# Nanobody variants against a helix-turn-helix transcriptional regulator

The target was a helix-turn-helix transcriptional regulator from Lactobacillaceae, possibly a single domain of it.

Target sequence: MWNKIEKILKEKHMSIYRLAKESGVNENTLRNYKKNYSNPDGVDPSFKNVCKIADALNVSLDDLRDKEK

Starting nanobody, numbered sequentially along the chain: QVQLQESGGGLVQAGGSLRLSCTTSGFDFGKWILSWFRQAPGEEREFVGEIMAVFGIARYADSVKGRFTISRDNAKNTFYLQMNSLKTEDTAVYYCARISHRASGRGLNVYDPWGQGTQVTVSS

Co-folded model of the target and the binder:
Amino acid sequence: MWNKIEKILKEKHMSIYRLAKESGVNENTLRNYKKNYSNPDGVDPSFKNVCKIADALNVSLDDLRDKEK
Amino acid sequence: QVQLQESGGGLVQAGGSLRLSCTTSGFDFGKWILSWFRQAPGEEREFVGEIMAVFGIARYADSVKGRFTISRDNAKNTFYLQMNSLKTEDTAVYYCARISHRASGRGLNVYDPWGQGTQVTVSS
């Protein structure tokens, strides 16, 4: 999931700080998602935060899916 | 012609289990949040739980947490409500619906469309 979010952020020239402001998700929470997205012990995004991130980035939920799925 | 249709309702004894199905058509299942609600006579529709079809991430009302589980089968455009440890208070008409992630948490009027409902009756 986070690799898709990072690609969209780069395309939009948007920082994690800006995503936190636009989505209302705490910046440290977003940075934990980035830090841990490939870590099996990492924290999965909550239902609510996935909604907020997708809305702030103006994308569908499907746009955040790994293509191999 | 977006459609959702519930099935699997019926009469079950308290403590028992029942699985409801919601078959969907006419929309991109993976782009939507898919929800279960219920309504007892004389009551407002009550949120039961919902699932992000693409991720399988679900959330539940506190009253059903630990007893009910939502799952989906993306190949069949169908999602399910597995109800365990049923109580007489769970007696209701159960509805499935869809909602955009943009509208999540904004009340009942943002769900469109709804299914026609299936009756679940829990006897003591």

All structures and changes in binding described here were predicted, not measured.

## 1. A58->L and H101->W

This pair was predicted to impair binding, so the starting nanobody remained the working design. Binder A58 had only grazed target F47, whereas H101 in CDR3 had packed against target C51, A54, D55, S60 and L61 and hydrogen-bonded to the target's V59 backbone. Tryptophan may have been too large there, although the candidate could not be placed reliably.

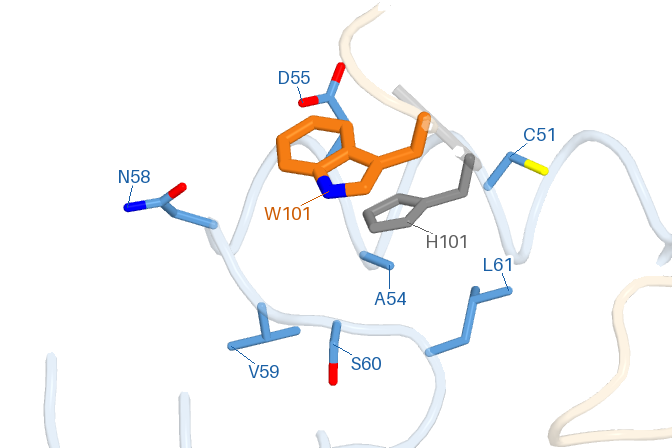
H101->W overlaid on the earlier pose, with the old side chain gray, the new one orange, and target residues including C51, D55 and V59 blue. These views use one predicted model apiece and draw its polar contacts as dashes; the text goes by what most predictions agree on, which may be fewer bonds.

## 2. G30->N and A58->T

The modelled interface improved, and both mutations entered the working design. In CDR1, G30 had only brushed target L61 and D62, while N30 packed against that aspartate. Binder T58, like the alanine before it, hardly reached target F47. The added polar contact was the more visible explanation, but neither mutation was tested alone.

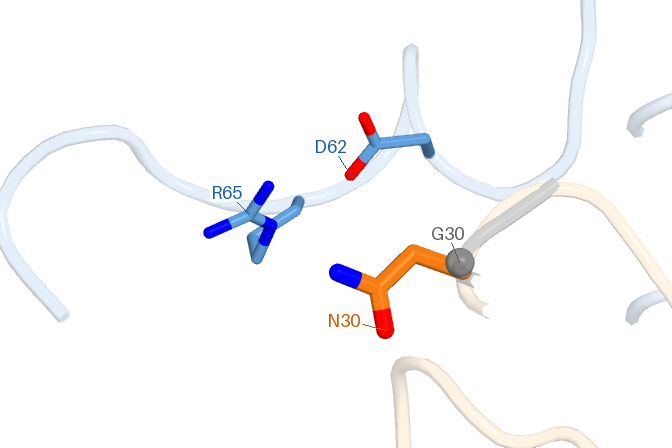
G30->N beside target D62 and R65.

## 3. F55->L and R102->P

The candidate was expected to be a much weaker binder and was dropped. In CDR2, F55 had rested against target M1, V50, L64 and R65. In CDR3, R102 had formed a salt bridge with target D55 and a hydrogen bond with target N58. No dependable pose emerged, but leucine offers less surface and proline can replace neither polar interaction.

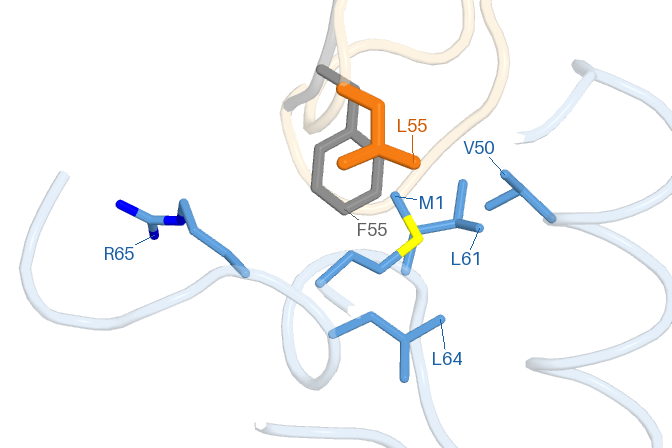
F55->L overlaid on the earlier pose, near target M1, V50, L64 and R65.

## 4. H101->Y

This single mutation was computed to be strongly unfavorable and was not kept. Tyrosine's contacts could not be established. Its longer side chain probably could not fit between target C51, A54 and L61 while preserving histidine's hydrogen bond to the target's V59 backbone.

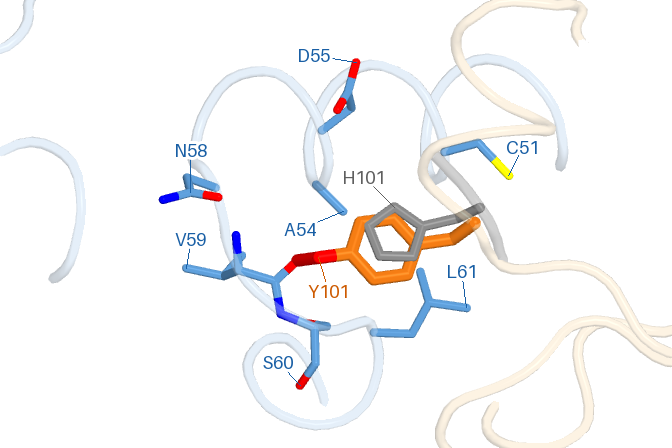
H101->Y among target C51, A54, D55, V59 and L61.

## 5. V54->D and T58->W

Together these were predicted to destabilize the complex severely, and both were discarded. V54 in CDR2 had packed against target L61, D62 and R65, so aspartate would have put a negative charge beside a leucine and another acid. With no reliable pose, harm from tryptophan at the peripheral binder position 58 also remained possible.

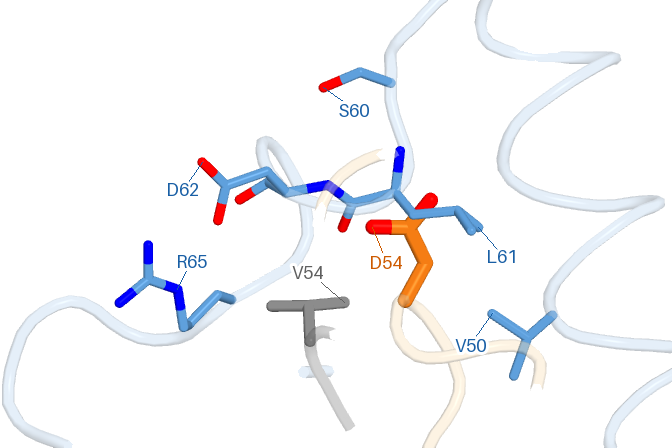
V54->D overlaid on the earlier pose, facing target L61, D62 and R65.

## 6. I57->M and H101->Y

The modelled interface deteriorated, leaving the working design unchanged. I57 in CDR2 had leaned on target F47, and binder H101 had bonded to the target's V59 backbone. Tyrosine, already unfavorable alone, was the likelier cause. The uncertain pose did not explain why this loss was milder than in candidate 4.

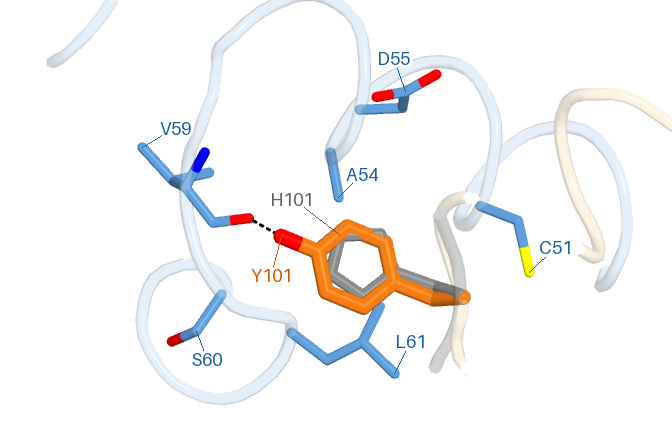
H101->Y beside target C51, D55, V59 and S60.

## 7. K31->F and T58->W

Predicted binding was greatly impaired, and the pair was rejected. K31 in CDR1 had lain against target S60, a polar spot that may suit phenylalanine poorly. Binder T58 had scarcely met target F47. Neither new ring could be placed with confidence, so their effects could not be separated.

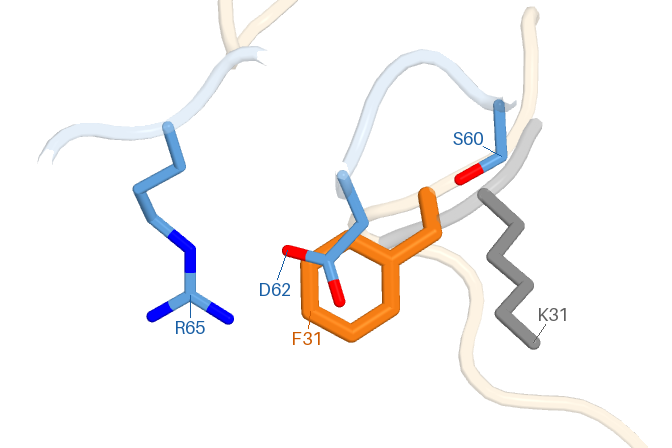
K31->F overlaid on the earlier pose, near target S60, D62 and R65.

## 8. K31->S and H101->W

This combination was computed to be highly unfavorable and was set aside. Its geometry was unresolved, but serine might have fallen short of target S60, and tryptophan might have crowded the histidine site around target A54 and L61. Both candidates carrying W101 had now lost, each with a different partner mutation.

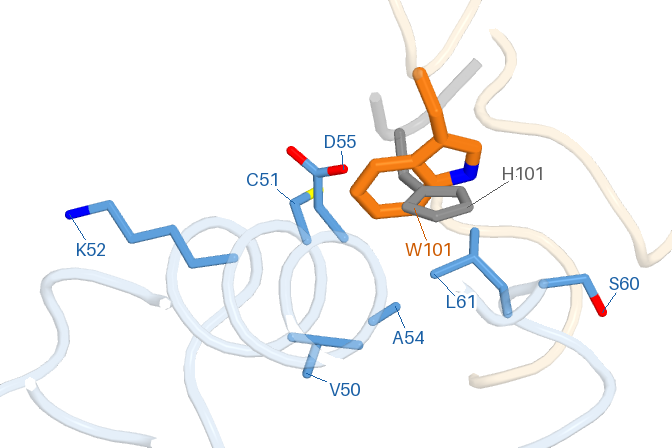
H101->W overlaid on the earlier pose, among target C51, A54, D55 and L61.

## 9. E50->N and V54->W

A far weaker binder was expected, so neither mutation was retained. E50 in CDR2 had packed against target F47, and binder V54 against target L61, D62 and R65. Asparagine shortened the first side chain, while tryptophan may have overfilled the second site. No trustworthy pose was available to check this.

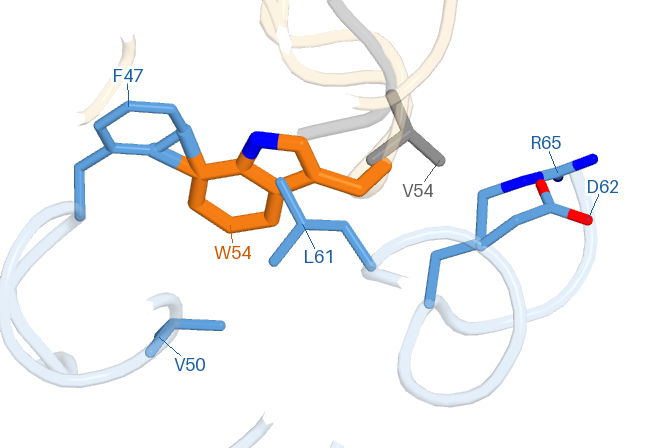
V54->W with target F47, L61, D62 and R65.

## 10. N30->Q and V54->Y

The modelled interface deteriorated sharply, and the working design stood. Binder N30 and V54 had both contacted target D62, so this candidate enlarged two side chains around the same residue. Crowding was plausible, particularly from the tyrosine ring, but the new contacts were undetermined.

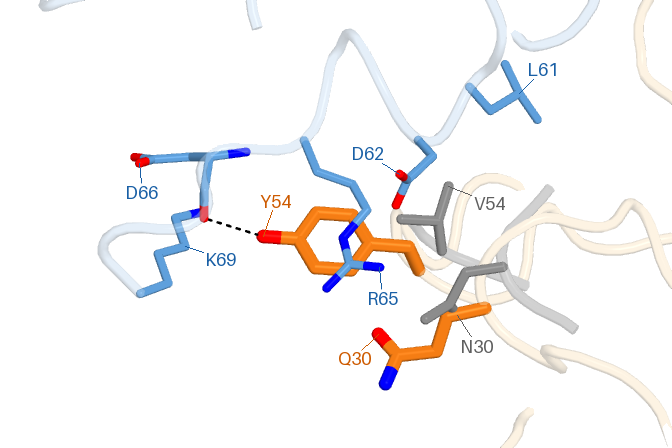
V54->Y and N30->Q near target L61, D62, R65 and D66.

## 11. K31->L

Leucine alone was predicted to destabilize the complex greatly and was not adopted. Binder K31 had packed against target S60, and its replacement had no reliable placement. That modest contact did not explain so large a loss. Lysine's charge may have mattered, since binder D28 and target D62 lay close together and were both acidic.

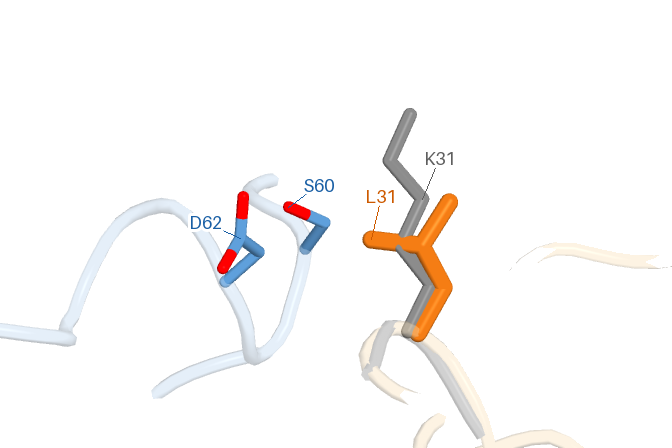
K31->L beside target S60 and D62.

## 12. F55->M and R59->Y

These CDR2 mutations were predicted to impair binding severely and went no further. Binder F55 had covered target M1, V50, L64 and R65, while binder R59 had flanked target F47. Flexible methionine, like leucine earlier, may have substituted poorly for a flat ring, though the paired change and uncertain pose left the cause open.

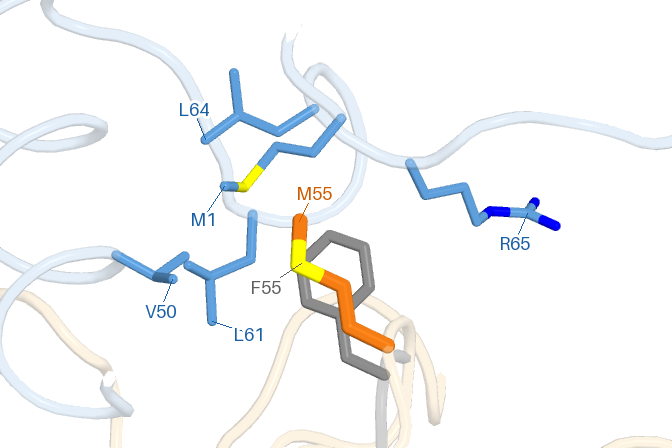
F55->M among target M1, V50, L64 and R65.

## 13. E50->Y and R59->I

The pair was computed to be very unfavorable and was discarded. Both original binder residues had packed against target F47 despite being charged, presumably through their aliphatic segments. More hydrophobic replacements gave no dependable pose, suggesting that shape or charge mattered at one or both positions.

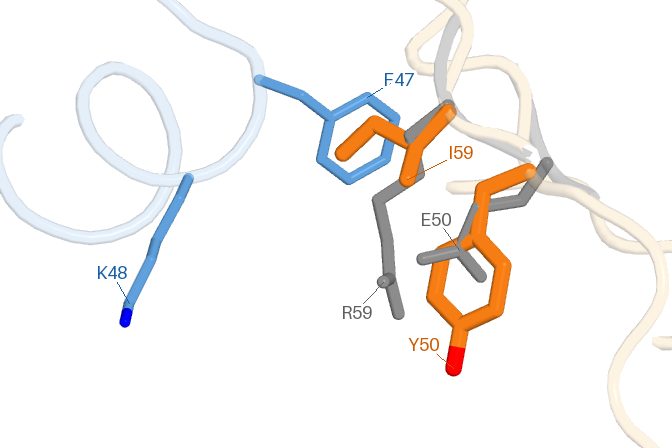
E50->Y and R59->I overlaid on the earlier pose, by target F47 and K48.

## 14. V54->I and R102->K

This candidate was expected to bind much more weakly and was dropped. Isoleucine added bulk where valine had met target L61, D62 and R65. Lysine kept the charge but lacked the guanidinium group that probably let arginine engage target D55 and N58 together. Either conservative change could have been responsible, as the new geometry was unresolved.

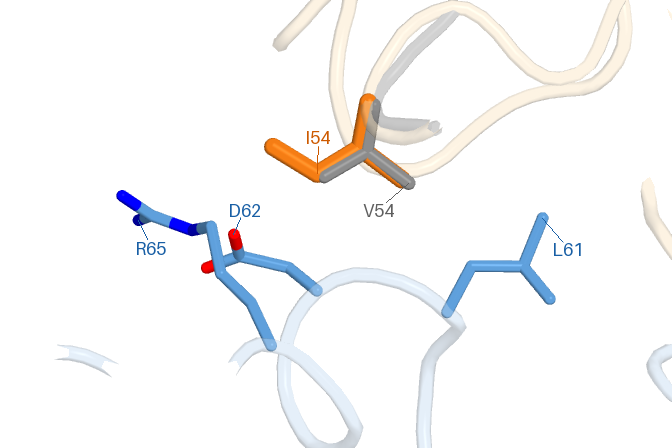
V54->I against target L61, D62 and R65.

## 15. W32->R and E50->W

The complex was predicted to be strongly destabilized, and neither mutation was kept. W32 in CDR1 had only skimmed target L61 but may have supported its own loop. At binder position 50, tryptophan may have been too bulky beside target F47. There was no reliable pose to support either reading.

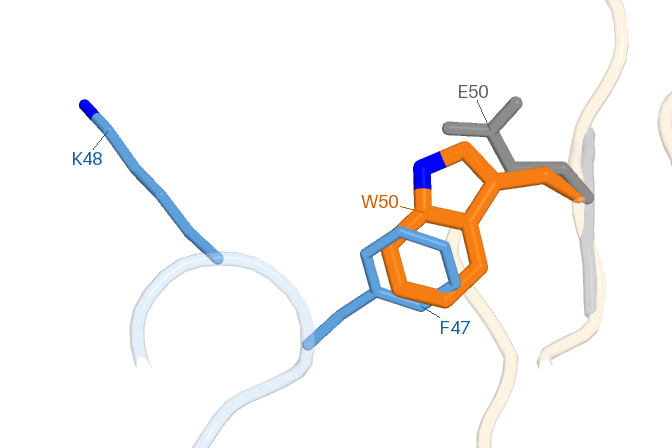
E50->W overlaid on the earlier pose, next to target F47 and K48.

## 16. H101->Y and L108->G

The modelled interface deteriorated greatly, and the candidate was rejected. L108 in CDR3 had made no consistent target contact, and neither replacement could be located confidently. Disrupting histidine's packing and its bond to target V59 could account for the result, as in candidate 4, leaving glycine's effect unknown.

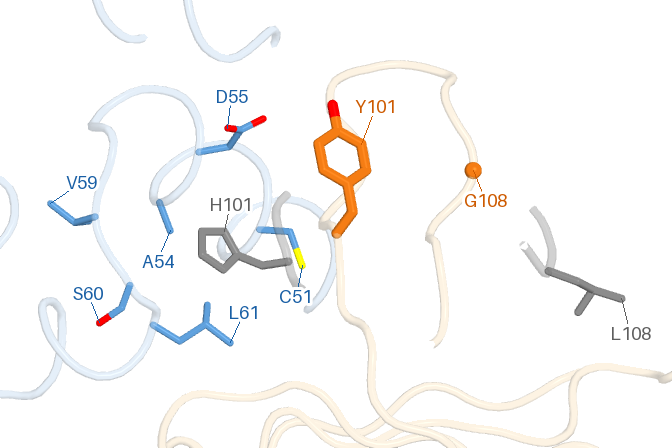
H101->Y and L108->G overlaid on the earlier pose, with target C51, D55, V59 and L61.

## 17. I57->P

Proline was computed to be highly unfavorable, so isoleucine stayed. Binder I57 had packed against target F47. Proline restricts the backbone and removes its amide hydrogen, so it may have distorted CDR2, although the model was too uncertain to show this.

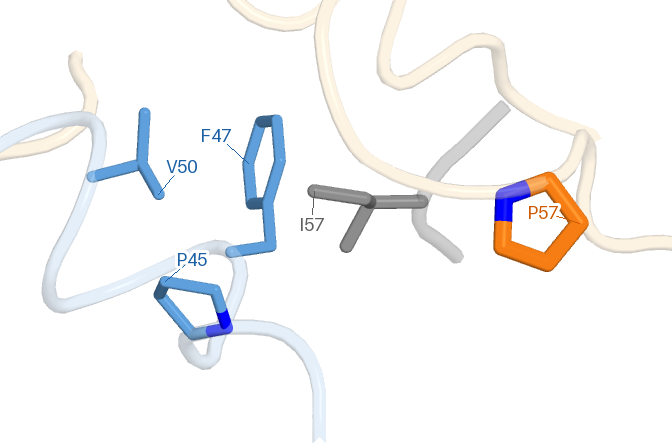
I57->P near target P45, F47 and V50.

## 18. I57->L and S104->V

This pair was predicted to improve binding and joined the working design. In CDR3, S104 had only grazed target F47 and C51, whereas V104 packed against both. Binder R106 also gained a salt bridge to target D55.

CDR2 loosened somewhat: L57 merely brushed target P45, F47 and V50, where isoleucine had packed on the phenylalanine, and binder F55 lost its packing against target V50. The CDR3 gains plausibly outweighed these losses, but neither mutation was isolated.

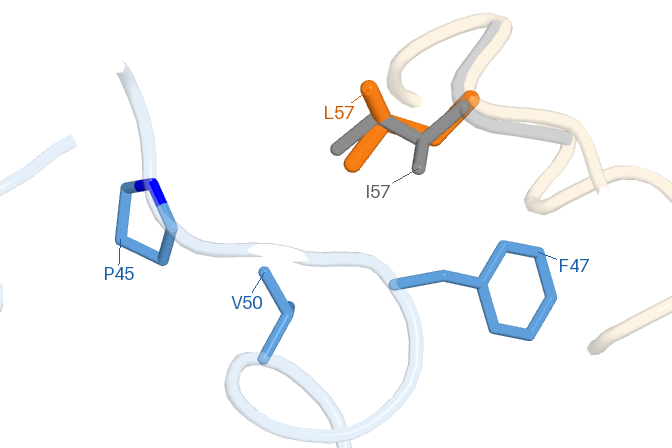
I57->L near target P45, F47 and V50.

## 19. G105->A

Alanine was predicted to stabilize the complex and was carried forward. G105 in CDR3 had made only glancing contact with target K48, C51 and K52, while A105 packed against target C51, K52 and D55. Its methyl group probably filled a small gap along the helix and may have stiffened the loop, offsetting binder V104's lost packing against target F47.

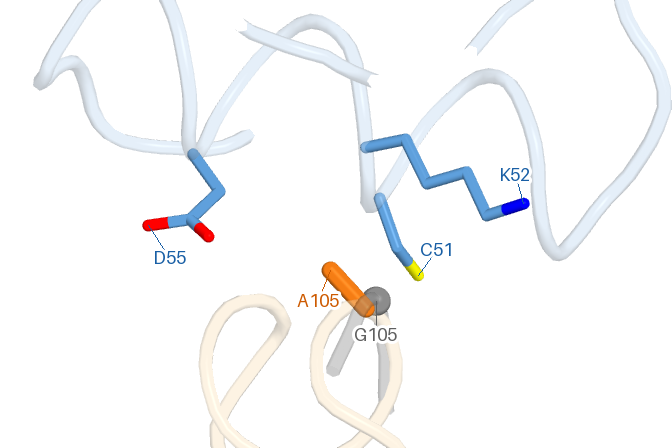
G105->A against target C51, K52 and D55.

## The final design and what the target wants

The best design was candidate 19, combining G30->N, I57->L, A58->T, S104->V and G105->A. It was expected to be a much stronger binder than the start, with moderate confidence in its modelled interface.

Final sequence: QVQLQESGGGLVQAGGSLRLSCTTSGFDFNKWILSWFRQAPGEEREFVGEIMAVFGLTRYADSVKGRFTISRDNAKNTFYLQMNSLKTEDTAVYYCARISHRAVARGLNVYDPWGQGTQVTVSS

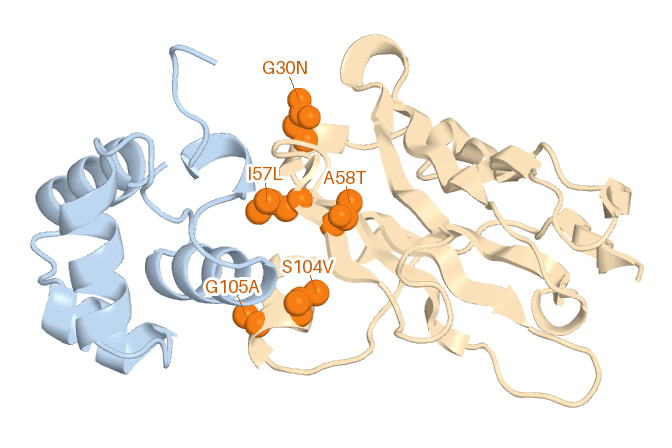
The whole final complex, with the target pale blue, the binder pale orange, and side chains that differ from the start as orange spheres.

The predictions favored close coverage of the target's hydrophobic patch. Binder I33, E50, M52, L57 and R59 surrounded target F47, while binder I33, M52 and V54 met target L61. Binder F55 extended this surface to target M1, L64 and R65. Compact valine at 54, an aromatic ring at 55 and a branched aliphatic residue at 57 appeared to suit it.

In CDR3, the predictions favored histidine at 101, bonded to the target's V59 backbone, and arginines at 102 and 106 paired with target D55. Small nonpolar residues at 104 and 105 fitted against target C51. In CDR1, they favored polar N30 beside target D62 and positively charged K31 beside target S60.

Every predicted gain included modest enlargement of a small residue that had hardly reached the target. The clearest mutations to avoid were H101->Y, K31->L and I57->P, each computed to be strongly unfavorable alone. Candidates with tryptophan at binder position 58 or 101, or with changes to binder E50, V54, F55, R59 or R102, also fared poorly, but those mutations came in pairs, so their individual costs remained uncertain.